Designing a minibinder against a Chloroflexota OB-fold protein

The surface this binder covers includes a helix with exposed hydrophobic side chains, the proline-rich loop after it, and the edge of a β-sheet. It belongs to an OB-fold nucleic acid binding domain-containing protein from Chloroflexota, and the sequence shown may be just one domain.

Target sequence: MGVYALVKTVSRRLESIVMSLTDALPPYNVVQGALNSKETSPDGTCYFYVAAAKIEVDEATFGMLEVGDMLKVRYTRGDRAINIDRYVPLNGQE

The starting minibinder has 89 residues and lays one strand along the target's sheet, followed by three helices.

Starting sequence: QRIIRIDQYPDPARKFRGAREEYGLSDEEFARLKRLLRARVREVEREGRAYMARLKREGRAEGDLAHYLYLKKRDEQKYRELMAAIAAA

Modelled complex:
Amino acid sequence: MGVYALVKTVSRRLESIVMSLTDALPPYNVVQGALNSKETSPDGTCYFYVAAAKIEVDEATFGMLEVGDMLKVRYTRGDRAINIDRYVPLNGQE
Amino acid sequence: QRIIRIDQYPDPARKFRGAREEYGLSDEEFARLKRLLRARVREVEREGRAYMARLKREGRAEGDLAHYLYLKKRDEQKYRELMAAIAAA
């Protein structure tokens, strides 16, 4: 492996770290609606589909929320959830 | 109605403070990371300011000026906190 190939690999690694560290910076996108479906990709990444958006969520959130839940999701330009509000009816009929 | 809030993403400044050890960066790599990161934060901040200015021009703050000001104040704090962490490292 030549010096050129090593430098390109290090540059890509640093750029990936920069994008990861800054992805959580505002401004954020917002969608609101029912959780239409959820899925896990082959690499283990968890996703929610809400309105027209496909949004990455962590495993804990994936397990806590179910299809049909009414959500407001704030997410990054990298399509990763920052915050999810679930709206629960007060009049106790589940 | 009840609102159950779930937060998922750690503070960018806190994440940065652990980055050198997490990624095993050499002195040269870390110095370069800081430069690249500062440039990216400034770029994202400019985009955020442009976005908020657009909301104001388009009247998207109809009945909601307080919400606009809250978002601006909170969002600007995140840029400042990350930039301060980079400067301190």

All structures and outcomes here come from computer prediction rather than experiment. Each design is compared with its parent, the best design so far, and mutations always refer to the binder.

Does the Arg74Gln+Asp75Glu+Lys78Val variant lose predicted affinity for the target? In the binder's third helix, Arg74 lies near the target's like-charged Arg74, while Asp75 and Lys78 rest on target Pro26. Yes, predicted affinity is lost, and the starting design stays. Gln74 finds no steady partner, Glu75 reaches target Pro26 and Pro27, and Val78 still touches Pro26. Removing an apparent repulsion is not enough here, though no single mutation can be blamed.

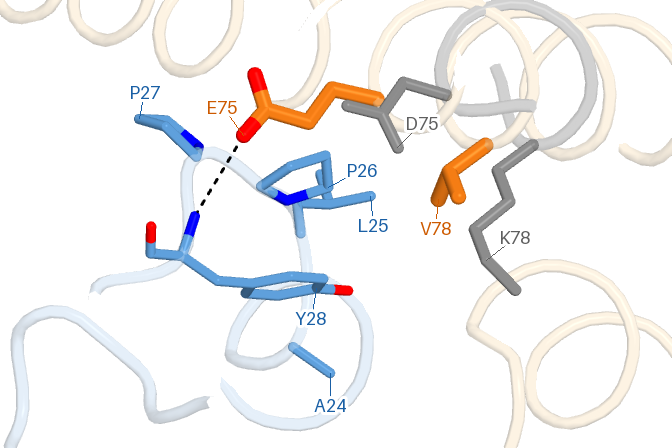
Asp75Glu and Lys78Val beside target Pro26 and Pro27, with old side chains in gray, new ones in orange and target residues in blue. Each close-up shows one of several predicted models, with close polar atoms joined by dashes; the discussion ignores those that don't recur across predictions.

Would Pro10Met make a stronger or a weaker candidate? Pro10, in the loop after the binder's strand, only grazes target Ala24. Stronger, the prediction suggests, and this design becomes the parent. Met10 packs against target Ala24, Arg80 and Ile82. Its long, flexible side chain probably covers nonpolar surface beyond proline's reach, outweighing a few contacts lost elsewhere.

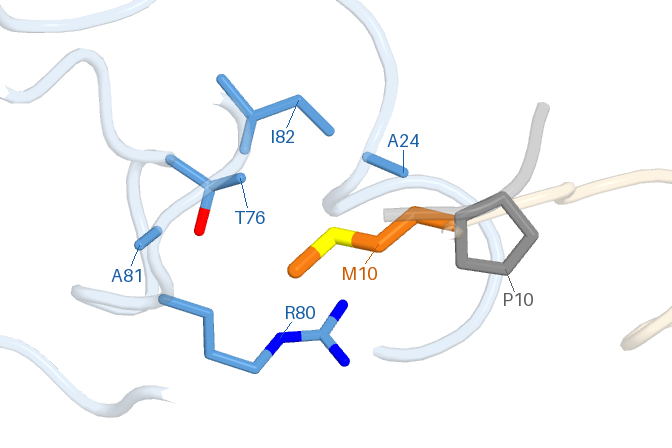
Pro10Met with target Ala24, Arg80 and Ile82.

How does Arg40Phe affect computed binding strength? Arg40, in the second helix, lies across target Val18, Met19 and Thr22, near the like charge of Arg77. Predicted binding strength falls sharply. Phe40 touches target Thr22 and Arg77 but leaves Val18 and Met19, and the salt bridge from binder Glu47 to target Arg77 disappears. A rigid ring apparently cannot follow the target helix as arginine's long chain does.

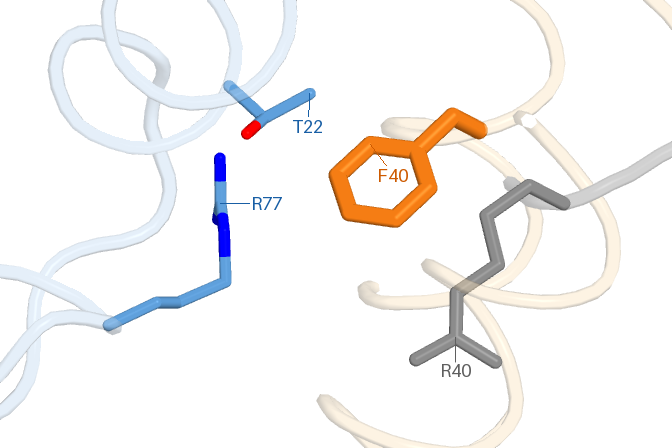
Arg40Phe with target Thr22 and Arg77, the old binder laid onto the new pose.

Is modelled binding tighter, looser or the same with Ile6Leu? Ile6, in the binder's strand, packs against target Met64 and Leu65 and makes backbone hydrogen bonds with Asn83 and Ile84. Looser, by prediction. Leu6 keeps these contacts except the bond to Asn83. Isoleucine branches next to the backbone and favors strands, so its shape may suit this site better than leucine's.

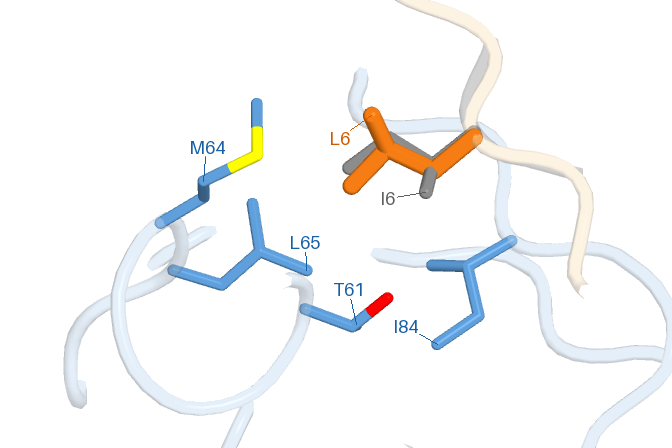
Ile6Leu with target Met64, Leu65 and Ile84.

If the Leu71Met variant were built, would it beat its parent? Leu71, in the third helix, touches target Tyr28 and Arg74. Probably not; they are predicted to be even, so the parent stays. Met71 keeps target Arg74 but lets go of Tyr28, suggesting that this particular contact contributes little.

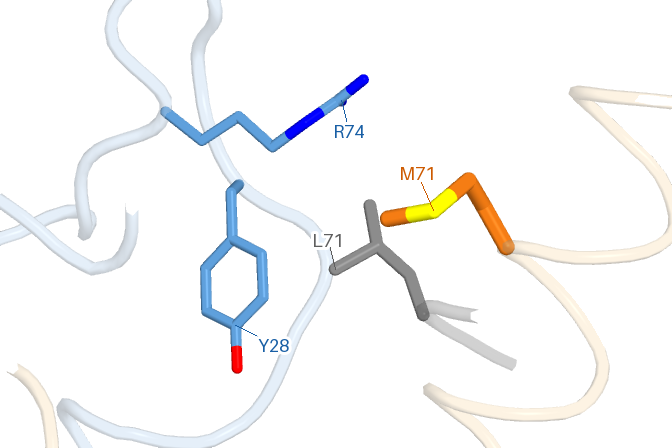
Leu71Met with target Tyr28 and Arg74.

Should we expect Lys78Met to boost binding? In the current parent, Lys78 hydrogen-bonds to target Tyr28 and the backbone of Ala24. No, expect about the same, and the parent is retained. Met78 lies against target Leu25 and Pro26 instead, so nonpolar contact seems to compensate for the lost hydrogen bonds.

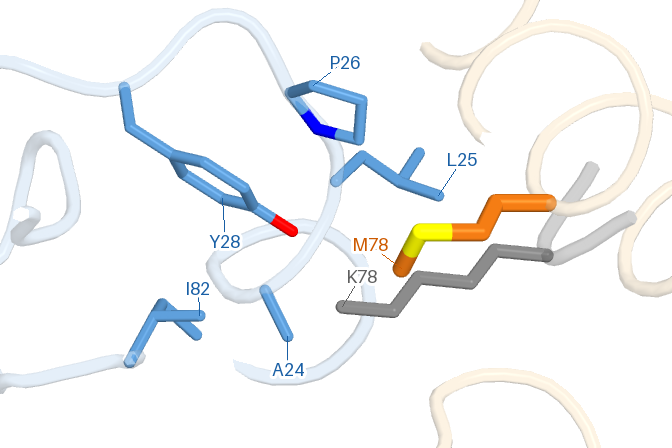
Lys78Met with target Ala24, Leu25, Pro26 and Tyr28.

Is Tyr79Phe predicted to cost the binder affinity? Tyr79, in the third helix, packs against target Leu25 and hydrogen-bonds to the backbone of Pro26. No, it gains predicted affinity, and Phe79 joins Met10 in the parent. The ring now packs against both Leu25 and Pro26 of the target. Burying a hydroxyl means stripping away its water, and in this nonpolar spot the hydrogen bond may not have repaid that cost.

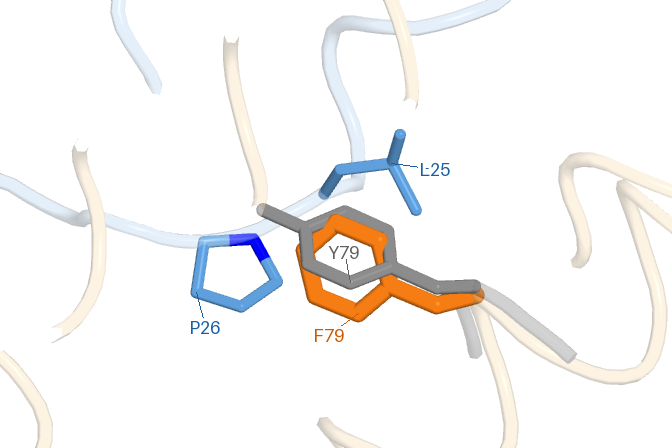
Tyr79Phe with target Leu25 and Pro26.

Would Leu25Glu give a stronger or a weaker candidate? The binder's Leu25, in the loop between its first two helices, only brushes target Arg13, Leu14 and Ile17. Much weaker, according to the model. Glu25 makes no steady target contact, and distant binder residues Ile6 and Gln8 lose some of theirs. Such light contacts hardly explain so large a drop; the leucine may help hold the binder's own helices in position.

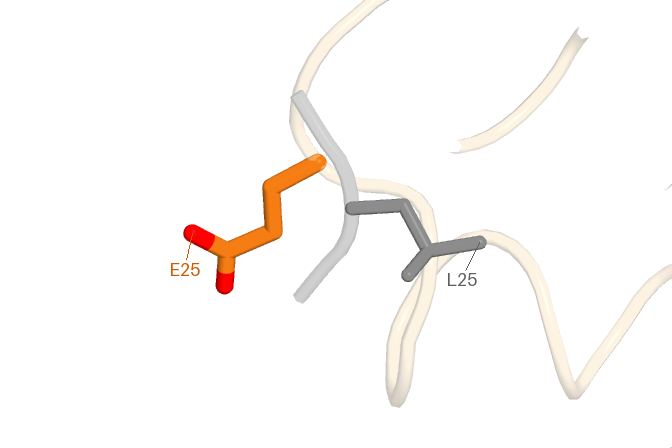
Leu25Glu, with the old binder laid onto the new pose and no target residue near enough to draw.

What does Gln8Ala do to predicted binding strength? Gln8, at the end of the strand, nestles among target Val57, Asp58, Ala81 and Ile82, hydrogen-bonding to Thr61 and the backbones of Asp58 and Ala81. Computed binding strength decreases. Ala8 retains only the backbone pairing with target Ile82. The site seems to need glutamine's reach and its amide, which can both donate and accept hydrogen bonds.

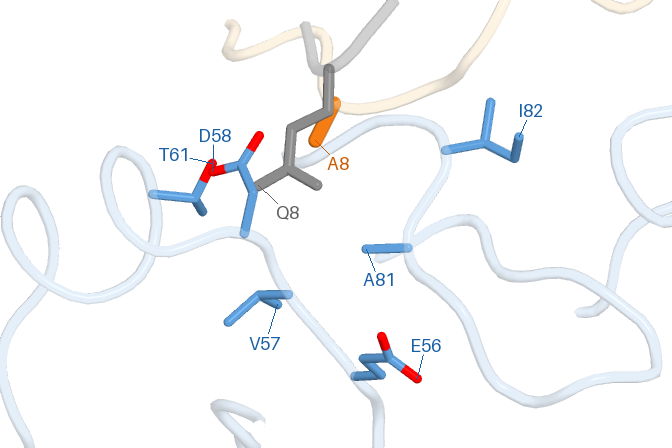
Gln8Ala with target Val57, Asp58, Thr61, Ala81 and Ile82.

What is the computed verdict on Asp7Thr+Tyr23Trp+Arg74Leu: tighter, looser or the same? Asp7 in the strand hydrogen-bonds to target Asn83, Tyr23 in the first helix meets target Arg13 and Ile17, and Arg74 skims target Ile82. Looser, in the prediction. Thr7 and Trp23 keep their predecessors' contacts, while Leu74 has no steady partner. Binder Glu62 also loses its salt bridge to target Lys72, but the cause cannot be pinned on one mutation.

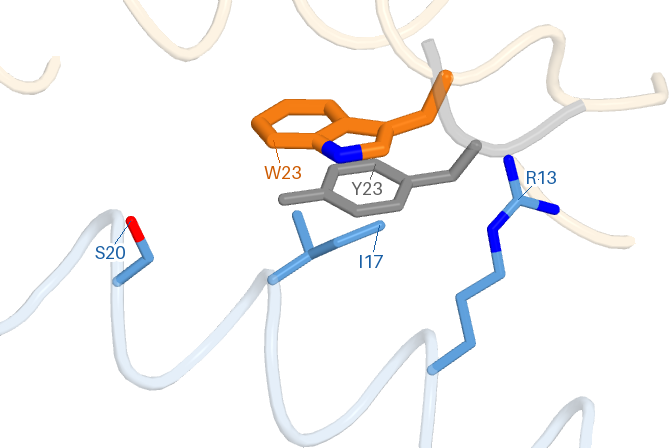
Tyr23Trp with target Arg13, Ile17 and Ser20.

Assuming Ile6Arg were made, would it outdo the parent? Here Ile6 still sits against target Met64 and Leu65. Probably not; it is predicted to fall far short. Arg6 keeps the backbone hydrogen bonds but trades those nonpolar partners for packing and a hydrogen bond with target Thr61. A charged group is probably a poor match for the hydrophobic patch that isoleucine covers.

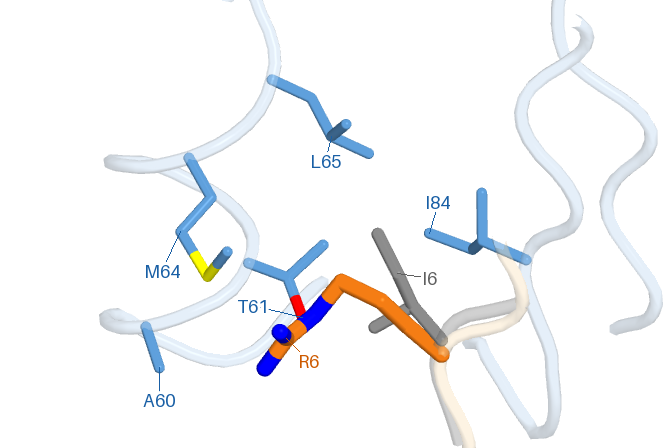
Ile6Arg with target Thr61, Met64 and Leu65.

Is a boost likely from Met52Trp? Met52, in the second helix, has no steady contact with the target. No, expect about the same binding, and the parent is kept. Trp52 does reach target Pro26, but this added contact is probably too peripheral to matter.

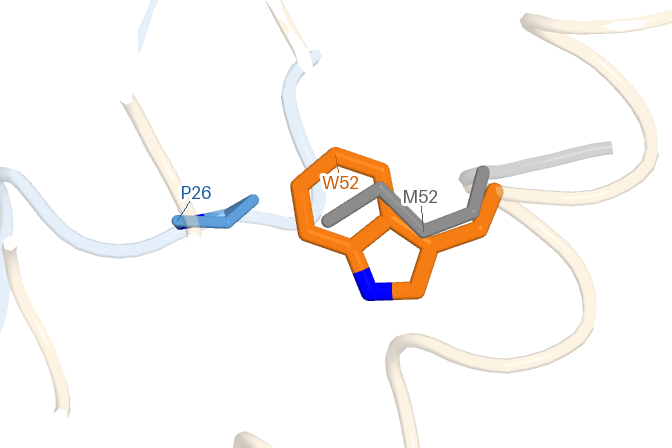
Met52Trp with target Pro26.

Does the Glu62Tyr+Leu71Ile+Asp75Asn variant lose predicted affinity? Glu62, in the second helix, forms a salt bridge with target Lys72 and a hydrogen bond with Tyr87, close to the like-charged Asp85. Binder Leu71 now barely reaches target Arg74, and Asp75 rests on target Pro26 and Tyr28. Yes, modelled affinity drops. Tyr62 has no steady partner, Ile71 touches target Tyr28, and Asn75 adds a hydrogen bond to that tyrosine, while binder Lys78 loses its own. The missing salt bridge is a plausible cause, though it is not tested alone.

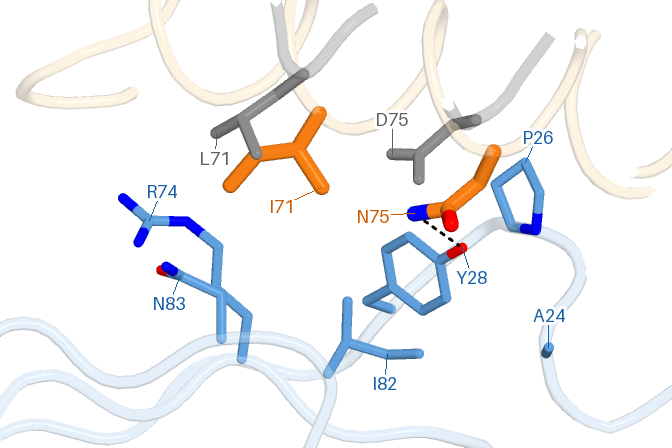
Leu71Ile and Asp75Asn with target Pro26, Tyr28 and Arg74.

Would Ile6Trp be a stronger or a weaker candidate? It puts a large aromatic ring where Ile6 meets target Met64 and Leu65. Far weaker, the model suggests. Trp6 keeps both partners and adds target Arg86, yet binder Lys15 and Glu62 lose contacts elsewhere. The ring may be too bulky to let the rest of the binder settle. Together with the leucine and arginine results, this implies that shape matters here as well as hydrophobicity.

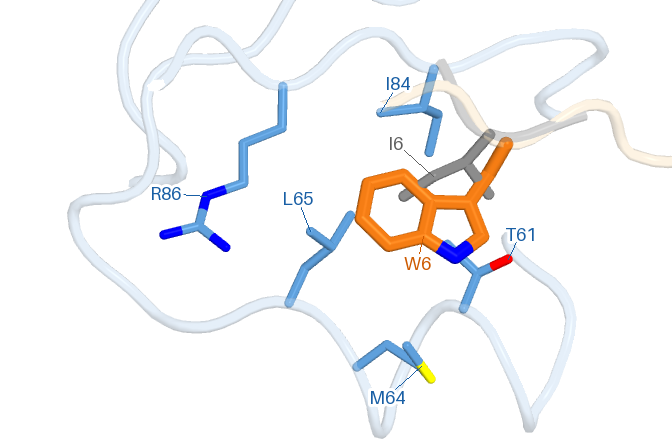
Ile6Trp with target Met64, Leu65 and Arg86.

What impact does Arg32Gln have on modelled binding strength? Arg32, early in the second helix, lies against target Leu14. Predicted binding strength decreases. Gln32 still touches Leu14, so the local contacts do not explain the result. Farther off, binder Lys15 parts from target Ser20 and Leu21, and binder Glu62 from target Lys72, which may reflect a shift in the overall fit.

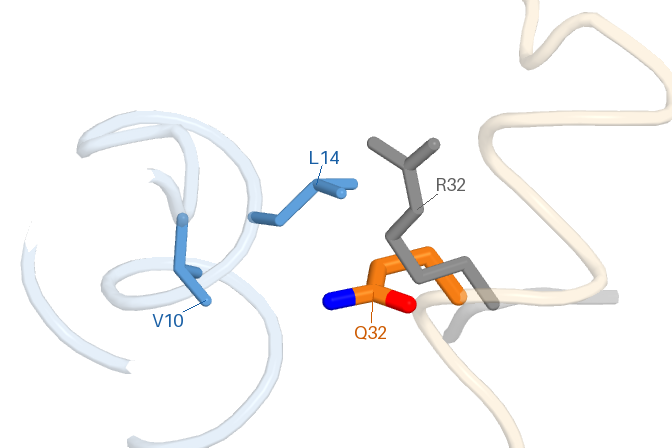
Arg32Gln with target Val10 and Leu14.

Is Gln1Met+Asp7Glu+Val44Leu predicted to bind tighter, looser or the same? Gln1, at the binder's tip, touches target Tyr87, Asp7 hydrogen-bonds to target Asn83, and Val44 in the second helix meets target Leu25. Tighter, as computed, and all three mutations enter the parent. Met1 spreads over target Tyr87, Val88 and Pro89, Leu44 adds target Arg77, and Glu7 only grazes target Ile82 and Asn83. Binder Arg74 now hydrogen-bonds to target Asn83, and binder Glu58 gains a salt bridge to target Lys72. Broader packing may help, but the credit belongs to the set.

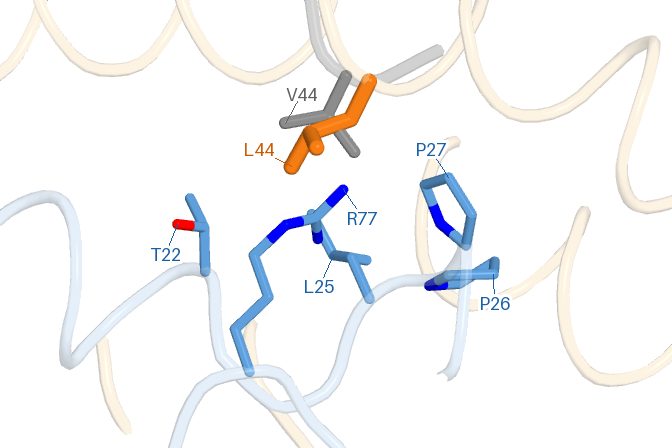
Val44Leu with target Leu25 and Arg77.

If Glu7Leu+Phe16Met+Glu58Gln were built, would it beat this parent? Glu7 lightly touches target Ile82 and Asn83, Phe16 in the first helix skims target Leu21, and Glu58 in the second forms salt bridges with target Lys72 and Arg74. Probably not; it is expected to fall short. Leu7 packs against target Asn83, which loses its hydrogen bond from binder Arg74, and Met16 remains marginal. Neutral Gln58 scarcely touches the two basic residues. Lost charge pairing is a reasonable explanation, although the mutations are not separated.

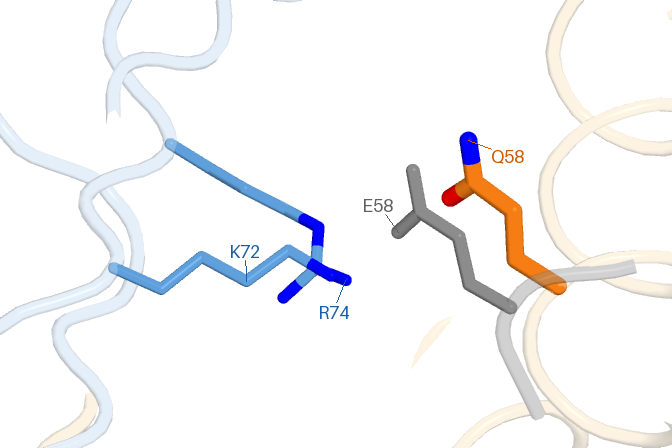
Glu58Gln with target Lys72 and Arg74.

The best design overall carries Gln1Met+Asp7Glu+Pro10Met+Val44Leu+Tyr79Phe. It is predicted to bind far better than the start, and its interface is modelled with confidence.

Final sequence: MRIIRIEQYMDPARKFRGAREEYGLSDEEFARLKRLLRARVRELEREGRAYMARLKREGRAEGDLAHYLYLKKRDEQKFRELMAAIAAA

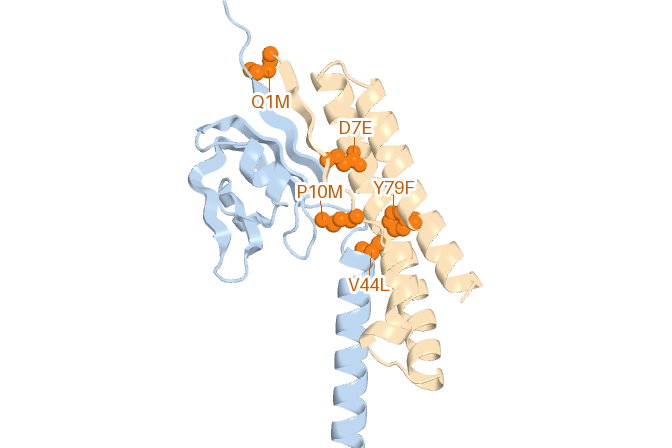
The final complex, with the target in pale blue, the binder in pale orange and the side chains that differ from the start as orange spheres.

Against this target, the predictions favor a strand paired with the sheet edge from Ile82 to Val88. That strand does best with isoleucine at binder position 6, against target Met64 and Leu65, and glutamine at position 8, bonding to target Thr61 and nearby backbone. They also favor nonpolar side chains that fit their sites: methionine at position 10 against target Ala24 and Ile82, and phenylalanine at 79 against target Leu25 and Pro26. Met1 and Leu44 have support only as part of a combination with Glu7.

Along the target helix, the predictions favor keeping binder Arg32, Arg40 and the barely contacting Leu25. Acidic residues at binder positions 58 and 62 appear to suit target Lys72 and Arg74, though that evidence comes from combined mutations. Positions 52, 71 and 78 tolerate the single changes tried, without gain. The changes to avoid most are a charged or bulky residue at position 6, phenylalanine at 40 and glutamate at 25, each of which brings a large predicted loss.